# Tuning a minibinder against Paraglomus 9364_t:CDS:1

The target is 9364_t:CDS:1 from Paraglomus, possibly just one domain of it: MSVGSVCPLIDDLLFIKGTPTVLGEVPQAGEKRIYVVEFWASWCWPCRESIPHLSELGEKYKNRGVTVVGVTREKDYDKVKQFVAEMGDKMSYNVAIDVNLAAREALYVPSNAPGIPKAFVLVNNVVFWHGHPVDDDIEAEIIKAIETN

The starting design is a 69-residue minibinder: QEPLYYNYEAPPNGENDFGWFLDYFLYKLERFRRRARERGSLTEEERRELEELQREYERVLRRYLEKLR

Computed backbone of the complex, before any changes:
């Protein structure tokens, strides 16, 4: 999957925190929405660094059309809910379980991700950038996405 | 230093939990050493982050040692 690829509709995420969000919608004329999508897991130690970082960015850019969505494939829903509850305000964005693996198939697999944490910046339904949410400069990419017409 | 990634497709089954934490701990230490080398010192915020990492290491090590009893 390369930058410029179309993200297909993903409307079956099970949200356990925040506002249910649909990804991959075809935009209406003039519509511009920016999504930051992170693939994570409760057992992922480096994700514990990326999660509060993305929470800060979500708060910083929420009034600039930016929505942050964290997605995990874990099957132990109680463990996932407990982790999210324990993180509290450090994980302040929308969090979902990829119950049918649609986000995995649409974004994670085609990107040839080496692992997690893995993040995407989407402009509407188009992949603008993907990479590591901490070691790469995701904030610069969010700003570029905001400023691109 | 290359980013640290964990395998999304194969979550740990308990056998290598401490080893995974050690990889994370060493990865973060190397990042602090690199920053200090490049800038001559760590910032006050970075020093606090390093102290938090040390405390986290102590907590995780304690839990691991309790499992060995």
């Amino acid at each position: 999957m390369s930058v410029g690829s179309v993200c297909p509709l993903i409307d079956d995420l099970l949200f356990i925190k925040g506002t249910p969000t649909v990804l991959g919608e075809v935009p209406q004329a003039g519509e511009k929405r920016i999504y930051v999508v992170e693939f994570w897991a409760s057992w992922c130690w480096p994700c514990r660094e990326s999660i509060p970082h993305l929470s800060e960015l979500g708060e910083k850019y929420k009034n600039r059309g930016v929505t942050v969505v964290g997605v995990t494939r874990e099957k132990d829903y109680d463990k996932v809910k407990q982790f999210v509850a324990e993180m509290g305000d450090k994980m302040s964005y929308n969090v979902a379980i990829d119950v049918n693996l649609a986000a995995r198939e649409a974004l994670y697999v085609p990107s040839n991700a080496p692992g997690i944490p893995k993040a995407f910046v989407l402009v509407n339904n188009v992949v603008f950038w993907h990479g590591h949410p901490v070691d790469d400069d995701i904030e610069a990419e969010i700003i570029k996405a905001i400023e691109t017409n | 230093q290359e980013p640290l990634y964990y395998n999304y497709e194969a979550p740990p089954n308990g056998e290598n939990d401490f080893g995974w934490f050690l990889d994370y701990f060493l990865y973060k230490l190397e990042r602090f050493r690199r920053r200090a080398r490049e800038r001559g010192s760590l910032t006050e915020e970075e020093r606090r982050e390093l102290e938090e990492l040390q405390r986290e290491y102590e907590r995780v090590l304690r839990r691991y040692l309790e499992k060995l009893r």

The target site combines helical residues (Trp45, Pro46, Glu49, Arg104, Tyr108) with loops carrying Trp43, Arg73, Pro114 to Ile116, His132 and Asp135. The binder meets it with an N-terminal loop and two helices. All structures and binding changes here come from a model's predictions, not from measurements. Each candidate adds substitutions to the incumbent, the best binder so far, and is compared with it.

## Candidate 1

Proline 12 goes to phenylalanine and tyrosine 24 to valine. Loop residue Pro12 touches target Trp43, while Tyr24, on the first helix, rests against target Trp45 and Pro46.

The pair is expected to hurt binding, and the model cannot place the binder reliably. Lost loop rigidity or valine's shorter reach could be responsible.

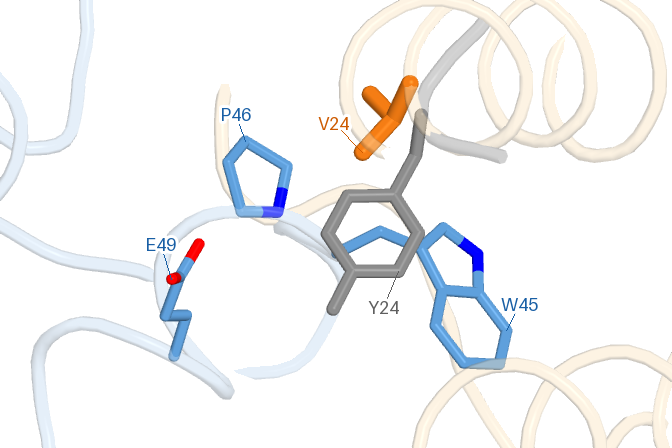
Tyrosine 24 to valine on the earlier pose near target Trp45, Pro46 and Glu49, with the old side chain gray, the new one orange and target residues blue. Only one of the repeated predictions is pictured each time, with dashes for its possible hydrogen bonds; the text goes by what most predictions agree on, which may be fewer bonds.

## Candidate 2

Proline 12 and tyrosine 24 both go to valine, altering the same contacts with target Trp43, Trp45 and Pro46.

Binding is predicted to weaken greatly, again without a dependable structure. Valine 24 is a shared suspect, but both candidates also remove the proline.

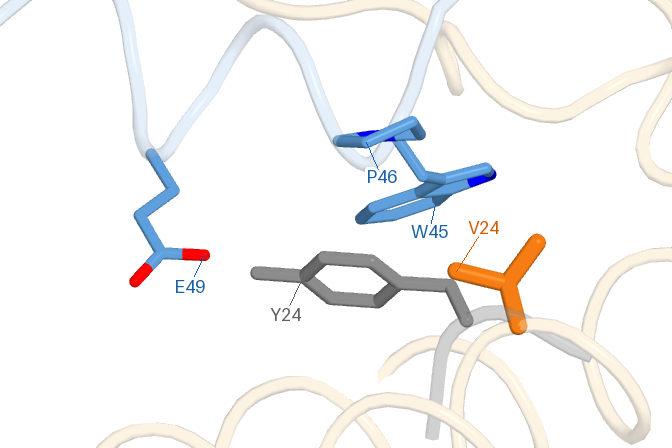
Tyrosine 24 to valine, laid onto the earlier pose beside target Trp45, Pro46 and Glu49.

## Candidate 3

Here tyrosine 8 goes to arginine and phenylalanine 21 to tyrosine. Tyr8 sits among target Phe39, Arg73, Tyr108 and Ile116, hydrogen bonding to the Arg73 backbone. Phe21, on the first helix, contacts target Trp45.

This is predicted to be strongly deleterious, and the binding mode becomes uncertain. Arginine plausibly suits a largely hydrophobic pocket beside another arginine poorly, though the new hydroxyl at 21 may contribute.

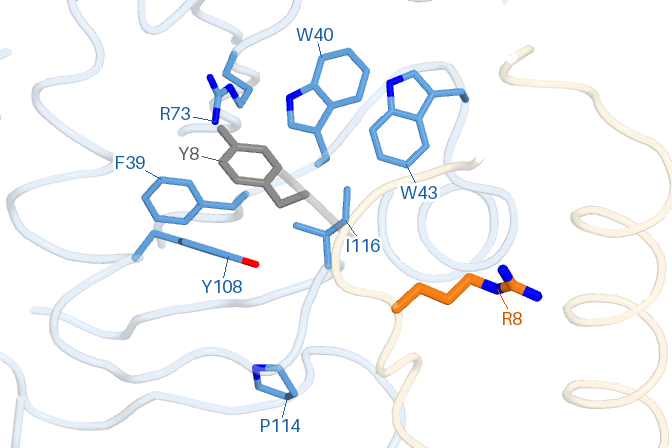
Tyrosine 8 to arginine on the earlier pose, with target Phe39, Arg73, Tyr108 and Ile116.

## Candidate 4

Leucine 4 goes to valine and tyrosine 5 to phenylalanine. Leu4 touches target Pro46, and Tyr5 lies along target Pro114, Gly115, Ile116 and His132.

The model predicts weaker binding and offers no trustworthy placement. Either the shorter side chain or the missing hydroxyl might loosen this end of the loop.

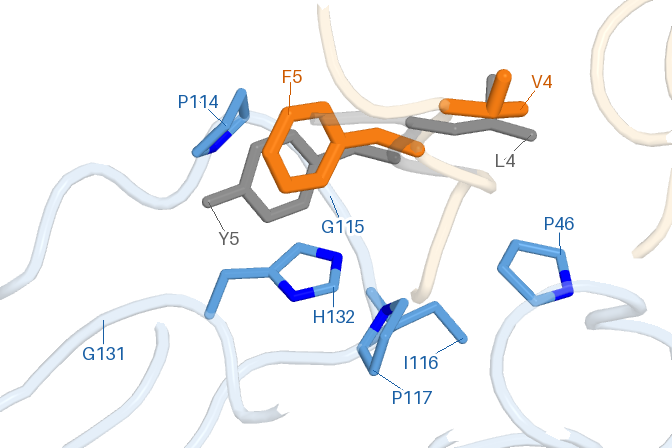
Leucine 4 to valine and tyrosine 5 to phenylalanine near target Pro46, Pro114, Ile116 and His132.

## Candidate 5

The substitutions are leucine 4 to alanine and proline 11 to aspartate. The original loop residues meet target Pro46 and Trp43, respectively.

Together they are expected to hurt badly, with no reliable complex to inspect. Both reduce nonpolar surface facing the target, a possible explanation.

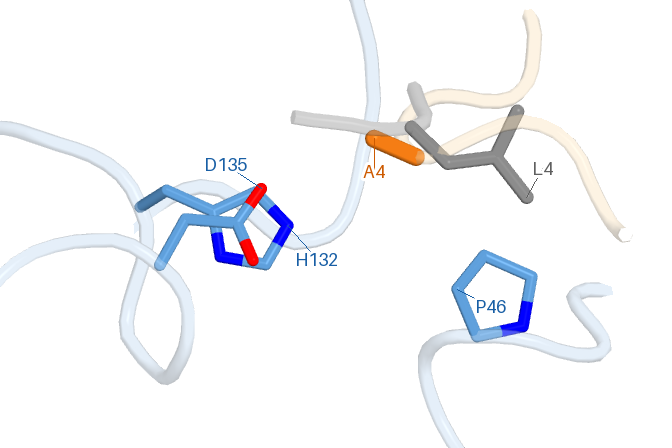
Leucine 4 to alanine, with target Pro46, His132 and Asp135.

## Candidate 6

Tyrosine 24, lying against target Trp45 and Pro46, goes to histidine.

This is predicted to weaken binding. His24 finds no lasting partner, binder Lys28 and Arg31 lose target Glu49, and binder Glu56 leaves target Trp45. Some loop contacts appear, but the smaller, more polar ring seems unable to hold the helices in place.

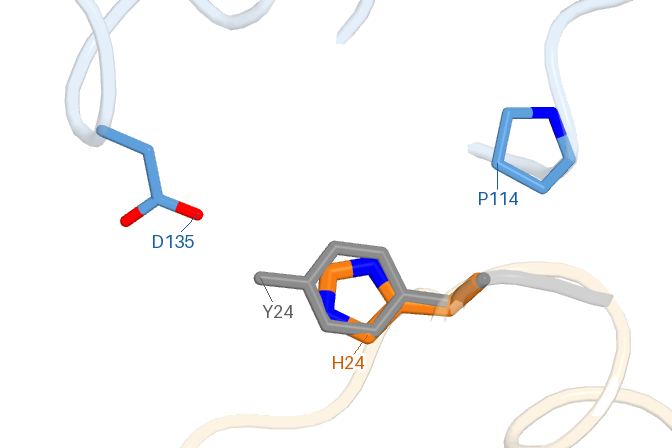
Tyrosine 24 to histidine near target Pro114 and Asp135, with the old binder laid onto the new pose.

## Candidate 7

Proline 11, a loop contact for target Trp43, goes to glutamate.

The substitution is predicted to be beneficial, and this becomes the incumbent. Glu11 only grazes target Lys75, but binder Ala10 now meets target Trp43 and binder Tyr8 reaches target Arg104. Binder Lys28 loses its packing against target Glu49. Removing proline's constraint may let the loop settle better.

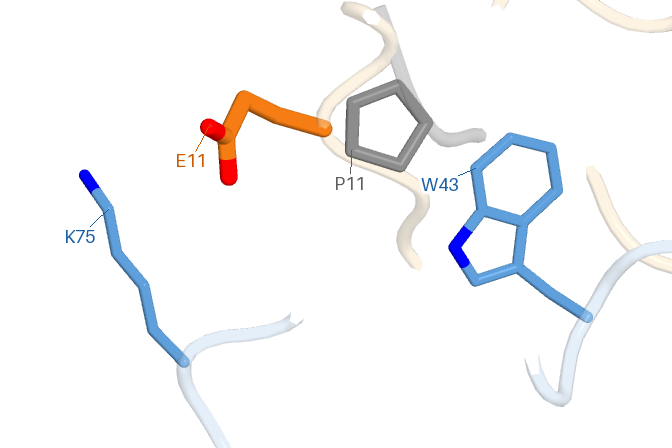
Proline 11 to glutamate beside target Trp43 and Lys75.

## Candidate 8

Leucine 4 goes to methionine, tyrosine 5 to phenylalanine and tyrosine 6 to aspartate. Leu4 touches target Pro46, and Tyr5 covers target Pro114 to Ile116 and His132. Tyr6 spans target Trp43 to Pro46 and makes a backbone hydrogen bond with target Ile116.

The combination is expected to hurt. Met4 and Phe5 lack stable contacts, Asp6 hydrogen bonds to target Tyr108, and binder Asn7 takes over at target Ile116. The loop appears to slip, perhaps because aspartate cannot replace a ring, though no substitution is isolated.

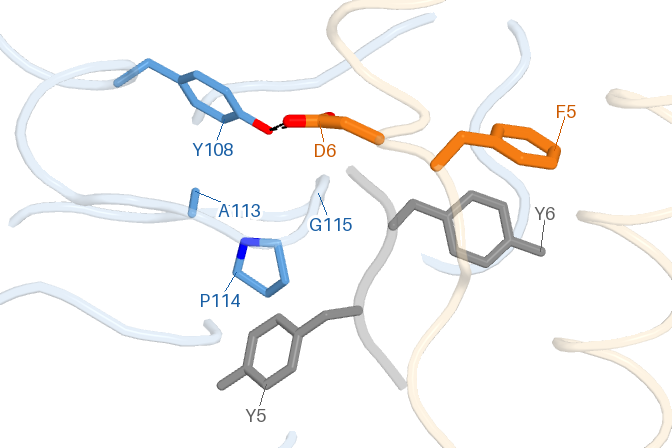
Tyrosine 6 to aspartate and tyrosine 5 to phenylalanine near target Tyr108, Pro114 and Gly115, with the old binder laid onto the new pose.

## Candidate 9

Tyrosine 8 goes to tryptophan, asparagine 13 to glutamate and tryptophan 20 to tyrosine. Tyr8 occupies the pocket by target Phe39, Asn13 has no regular partner, and Trp20, on the first helix, touches target Trp43.

Binding is predicted to strengthen, so all three carry forward. Trp8 keeps the pocket contacts, adds target Thr72, and hydrogen bonds to the backbone of target Trp40 instead of Arg73. Tyr20 retains target Trp43, which binder Glu11 now also meets, while Glu13 stays free. A fuller pocket is a plausible reason, but the credit cannot be divided.

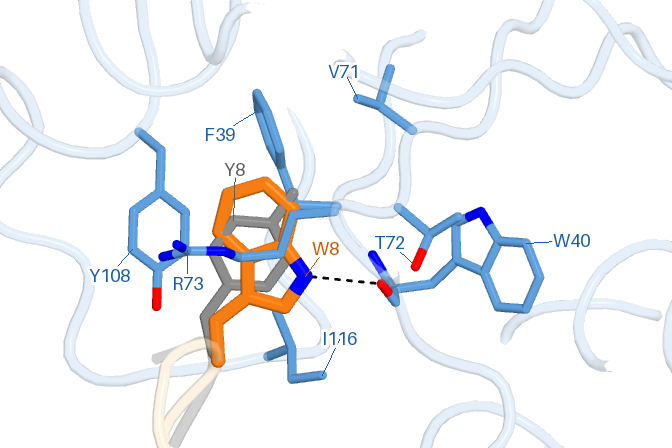
Tyrosine 8 to tryptophan among target Phe39, Trp40, Thr72, Arg73, Tyr108 and Ile116.

## Candidate 10

Glutamate 11 goes to aspartate and leucine 29 to isoleucine. Glu11 lies against target Trp43, near Glu74, and forms a salt bridge with target Lys79. Leu29, on the first helix, is off the interface.

A large loss of binding is predicted. Asp11 only brushes target Trp43 and lacks the salt bridge, while binder Trp8 loses its hydrogen bond and binder Pro12 shifts from target Trp43 to Arg73. Aspartate may be too short, although β-branched isoleucine could also disturb the helix.

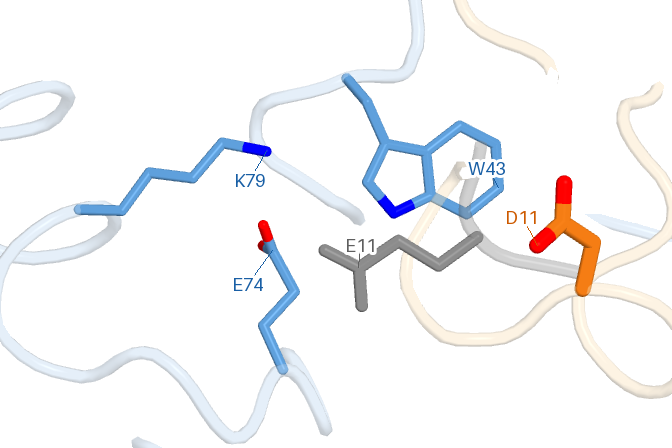
Glutamate 11 to aspartate, with target Trp43, Glu74 and Lys79.

## Candidate 11

Leucine 4 goes to phenylalanine and asparagine 16 to glutamate. Leu4 contacts target Pro46, whereas Asn16, on the first helix, has no consistent target partner.

These are expected to help, and both join the incumbent. Phe4 stays on target Pro46, Glu16 remains unengaged, and binder Tyr27 loses a hydrogen bond to target Asp135. Aromatic rings often stack well on proline, which may explain the gain, though Glu16 could contribute.

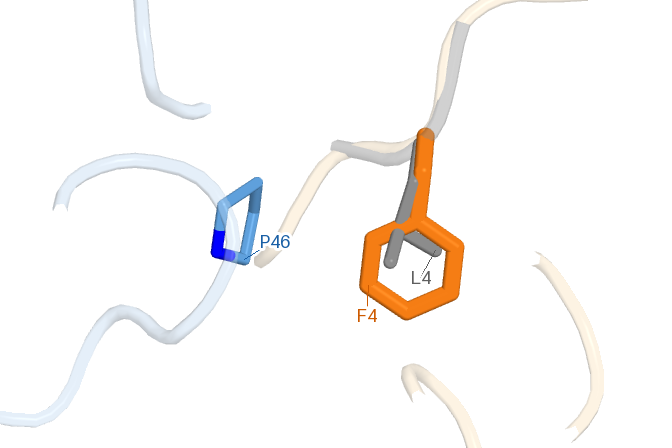
Leucine 4 to phenylalanine beside target Pro46.

## Candidate 12

Phenylalanine 21 goes to leucine and valine 60, on the second helix, to isoleucine. Both original residues touch target Trp45.

The pair is predicted to be highly deleterious. Both replacements still touch that tryptophan, so the contacts do not explain the drop. Lost aromatic stacking or crowding by isoleucine are possibilities.

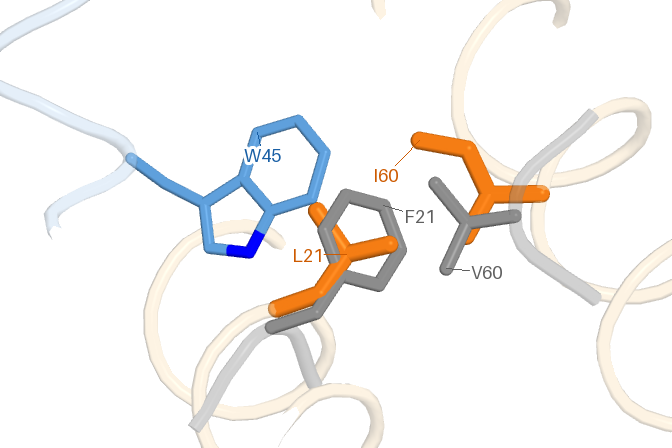
Phenylalanine 21 to leucine and valine 60 to isoleucine around target Trp45.

## Candidate 13

Phenylalanine 21 goes to tyrosine and lysine 28 to phenylalanine. Phe21 meets target Trp45, and Lys28, further along the helix, now has a salt bridge with target Glu49.

Predicted binding weakens sharply, and the model settles on no convincing arrangement. Phenylalanine cannot supply the salt bridge, and tyrosine's hydroxyl may fit poorly, but neither is tested alone.

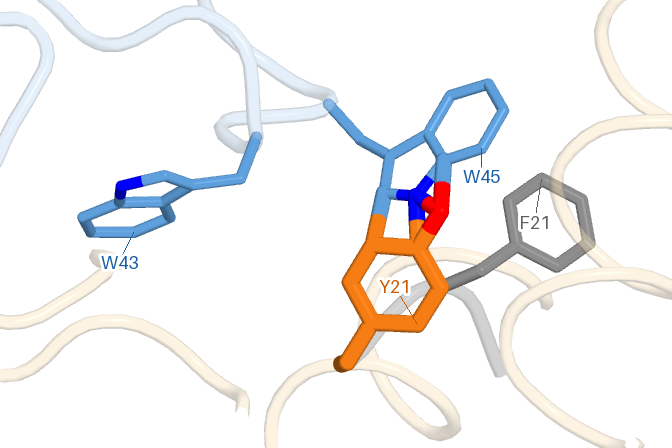
Phenylalanine 21 to tyrosine near target Trp43 and Trp45.

## Candidate 14

Glycine 14 goes to aspartate on the first helix, and arginine 63 to glutamate on the second. Neither original residue keeps contact with the target.

The change is predicted to be beneficial, making this the incumbent. The new residues also stay clear of the target, so contacts offer no explanation. Aspartate near a helix's start can stabilize it, and overall charge might matter.

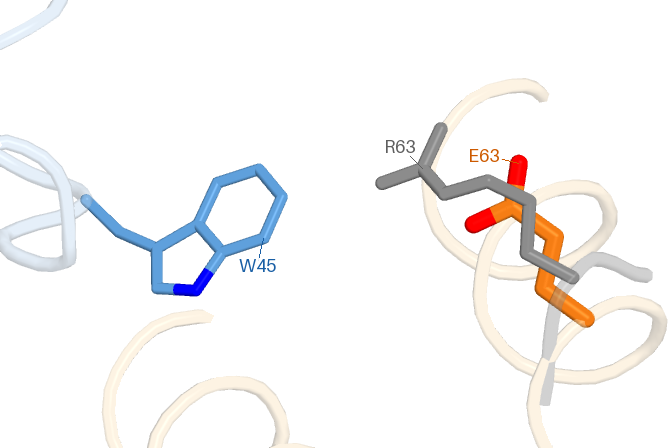
Arginine 63 to glutamate, shown with target Trp45.

## Candidate 15

Proline 3 goes to aspartate, tryptophan 8 to valine and lysine 28 to asparagine. Pro3 touches target His132 and Asp135, Trp8 fills the pocket, and Lys28 pairs with target Glu49.

This is expected to hurt severely. The binder docks differently, with Asp3 unengaged, Val8 against target Ser42 and Trp43, and Asn28 at target Pro46 and Ile116. Losing several anchors together probably lets it move.

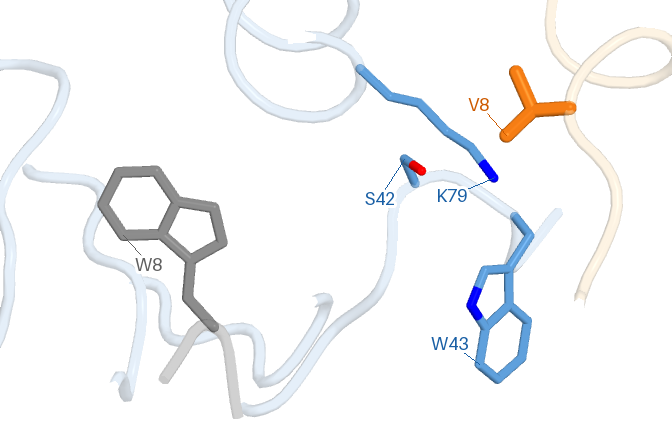
Tryptophan 8 to valine near target Ser42, Trp43 and Lys79, with the old binder laid onto the new pose.

## Candidate 16

Phenylalanine 4, resting on target Pro46, goes to alanine.

Alone, this is predicted to weaken binding greatly. Ala4 scarcely reaches target Pro46 and Ile116. Binder Tyr5 loses target Ile116 and binder Tyr20 loses target Trp43, and new polar contacts elsewhere do not compensate. Bulk here apparently helps seat the wider interface.

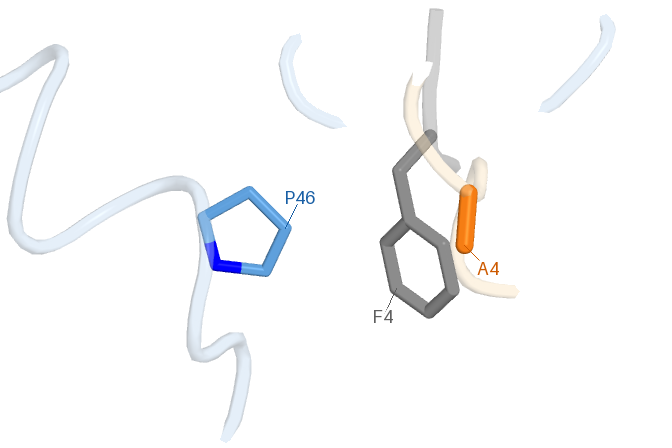
Phenylalanine 4 to alanine beside target Pro46.

## What the target wants

The best design is candidate 14: QEPFYYNWEAEPEDEEDFGYFLDYFLYKLERFRRRARERGSLTEEERRELEELQREYERVLREYLEKLR

It combines the substitutions of candidates 7, 9, 11 and 14, and is predicted to bind far better than the start, with a confidently modelled interface.

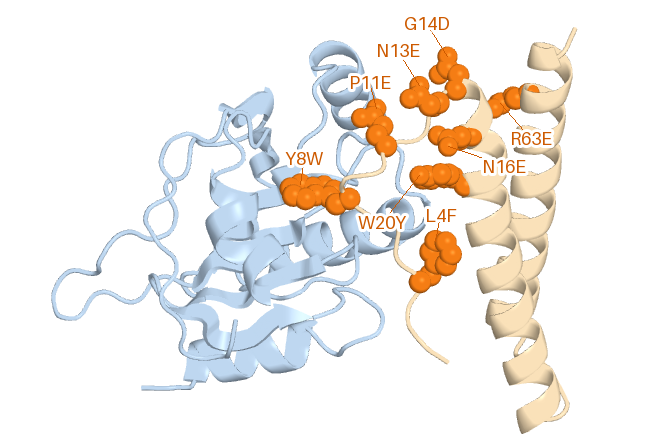
The final complex, with the target pale blue, the binder pale orange and side chains that differ from the start as orange spheres.

The predictions favor an aromatic-rich binder loop: Phe4 on target Pro46, Tyr5 along target Pro114 to Ile116, Tyr6 across target Trp43 to Pro46, and Trp8 in the pocket by target Phe39 and Tyr108. Binder Glu11, Pro12 and Tyr20 gather around target Trp43, while binder Phe21, Tyr24 and Val60 cover target Trp45.

The favored design also pairs charges: binder Glu9 with target Arg73 and Arg104, binder Lys28 with target Glu49, and binder Arg31 with target Asp135. Acidic residues at noncontacting positions 13, 14, 16 and 63 accompany predicted gains, for uncertain reasons.

The clearest things to avoid, each tested alone, are alanine at 4 and histidine at 24. Evidence from combined substitutions also argues against arginine or valine at 8, aspartate at 11, and replacing Tyr5, Pro12, Phe21 or Lys28.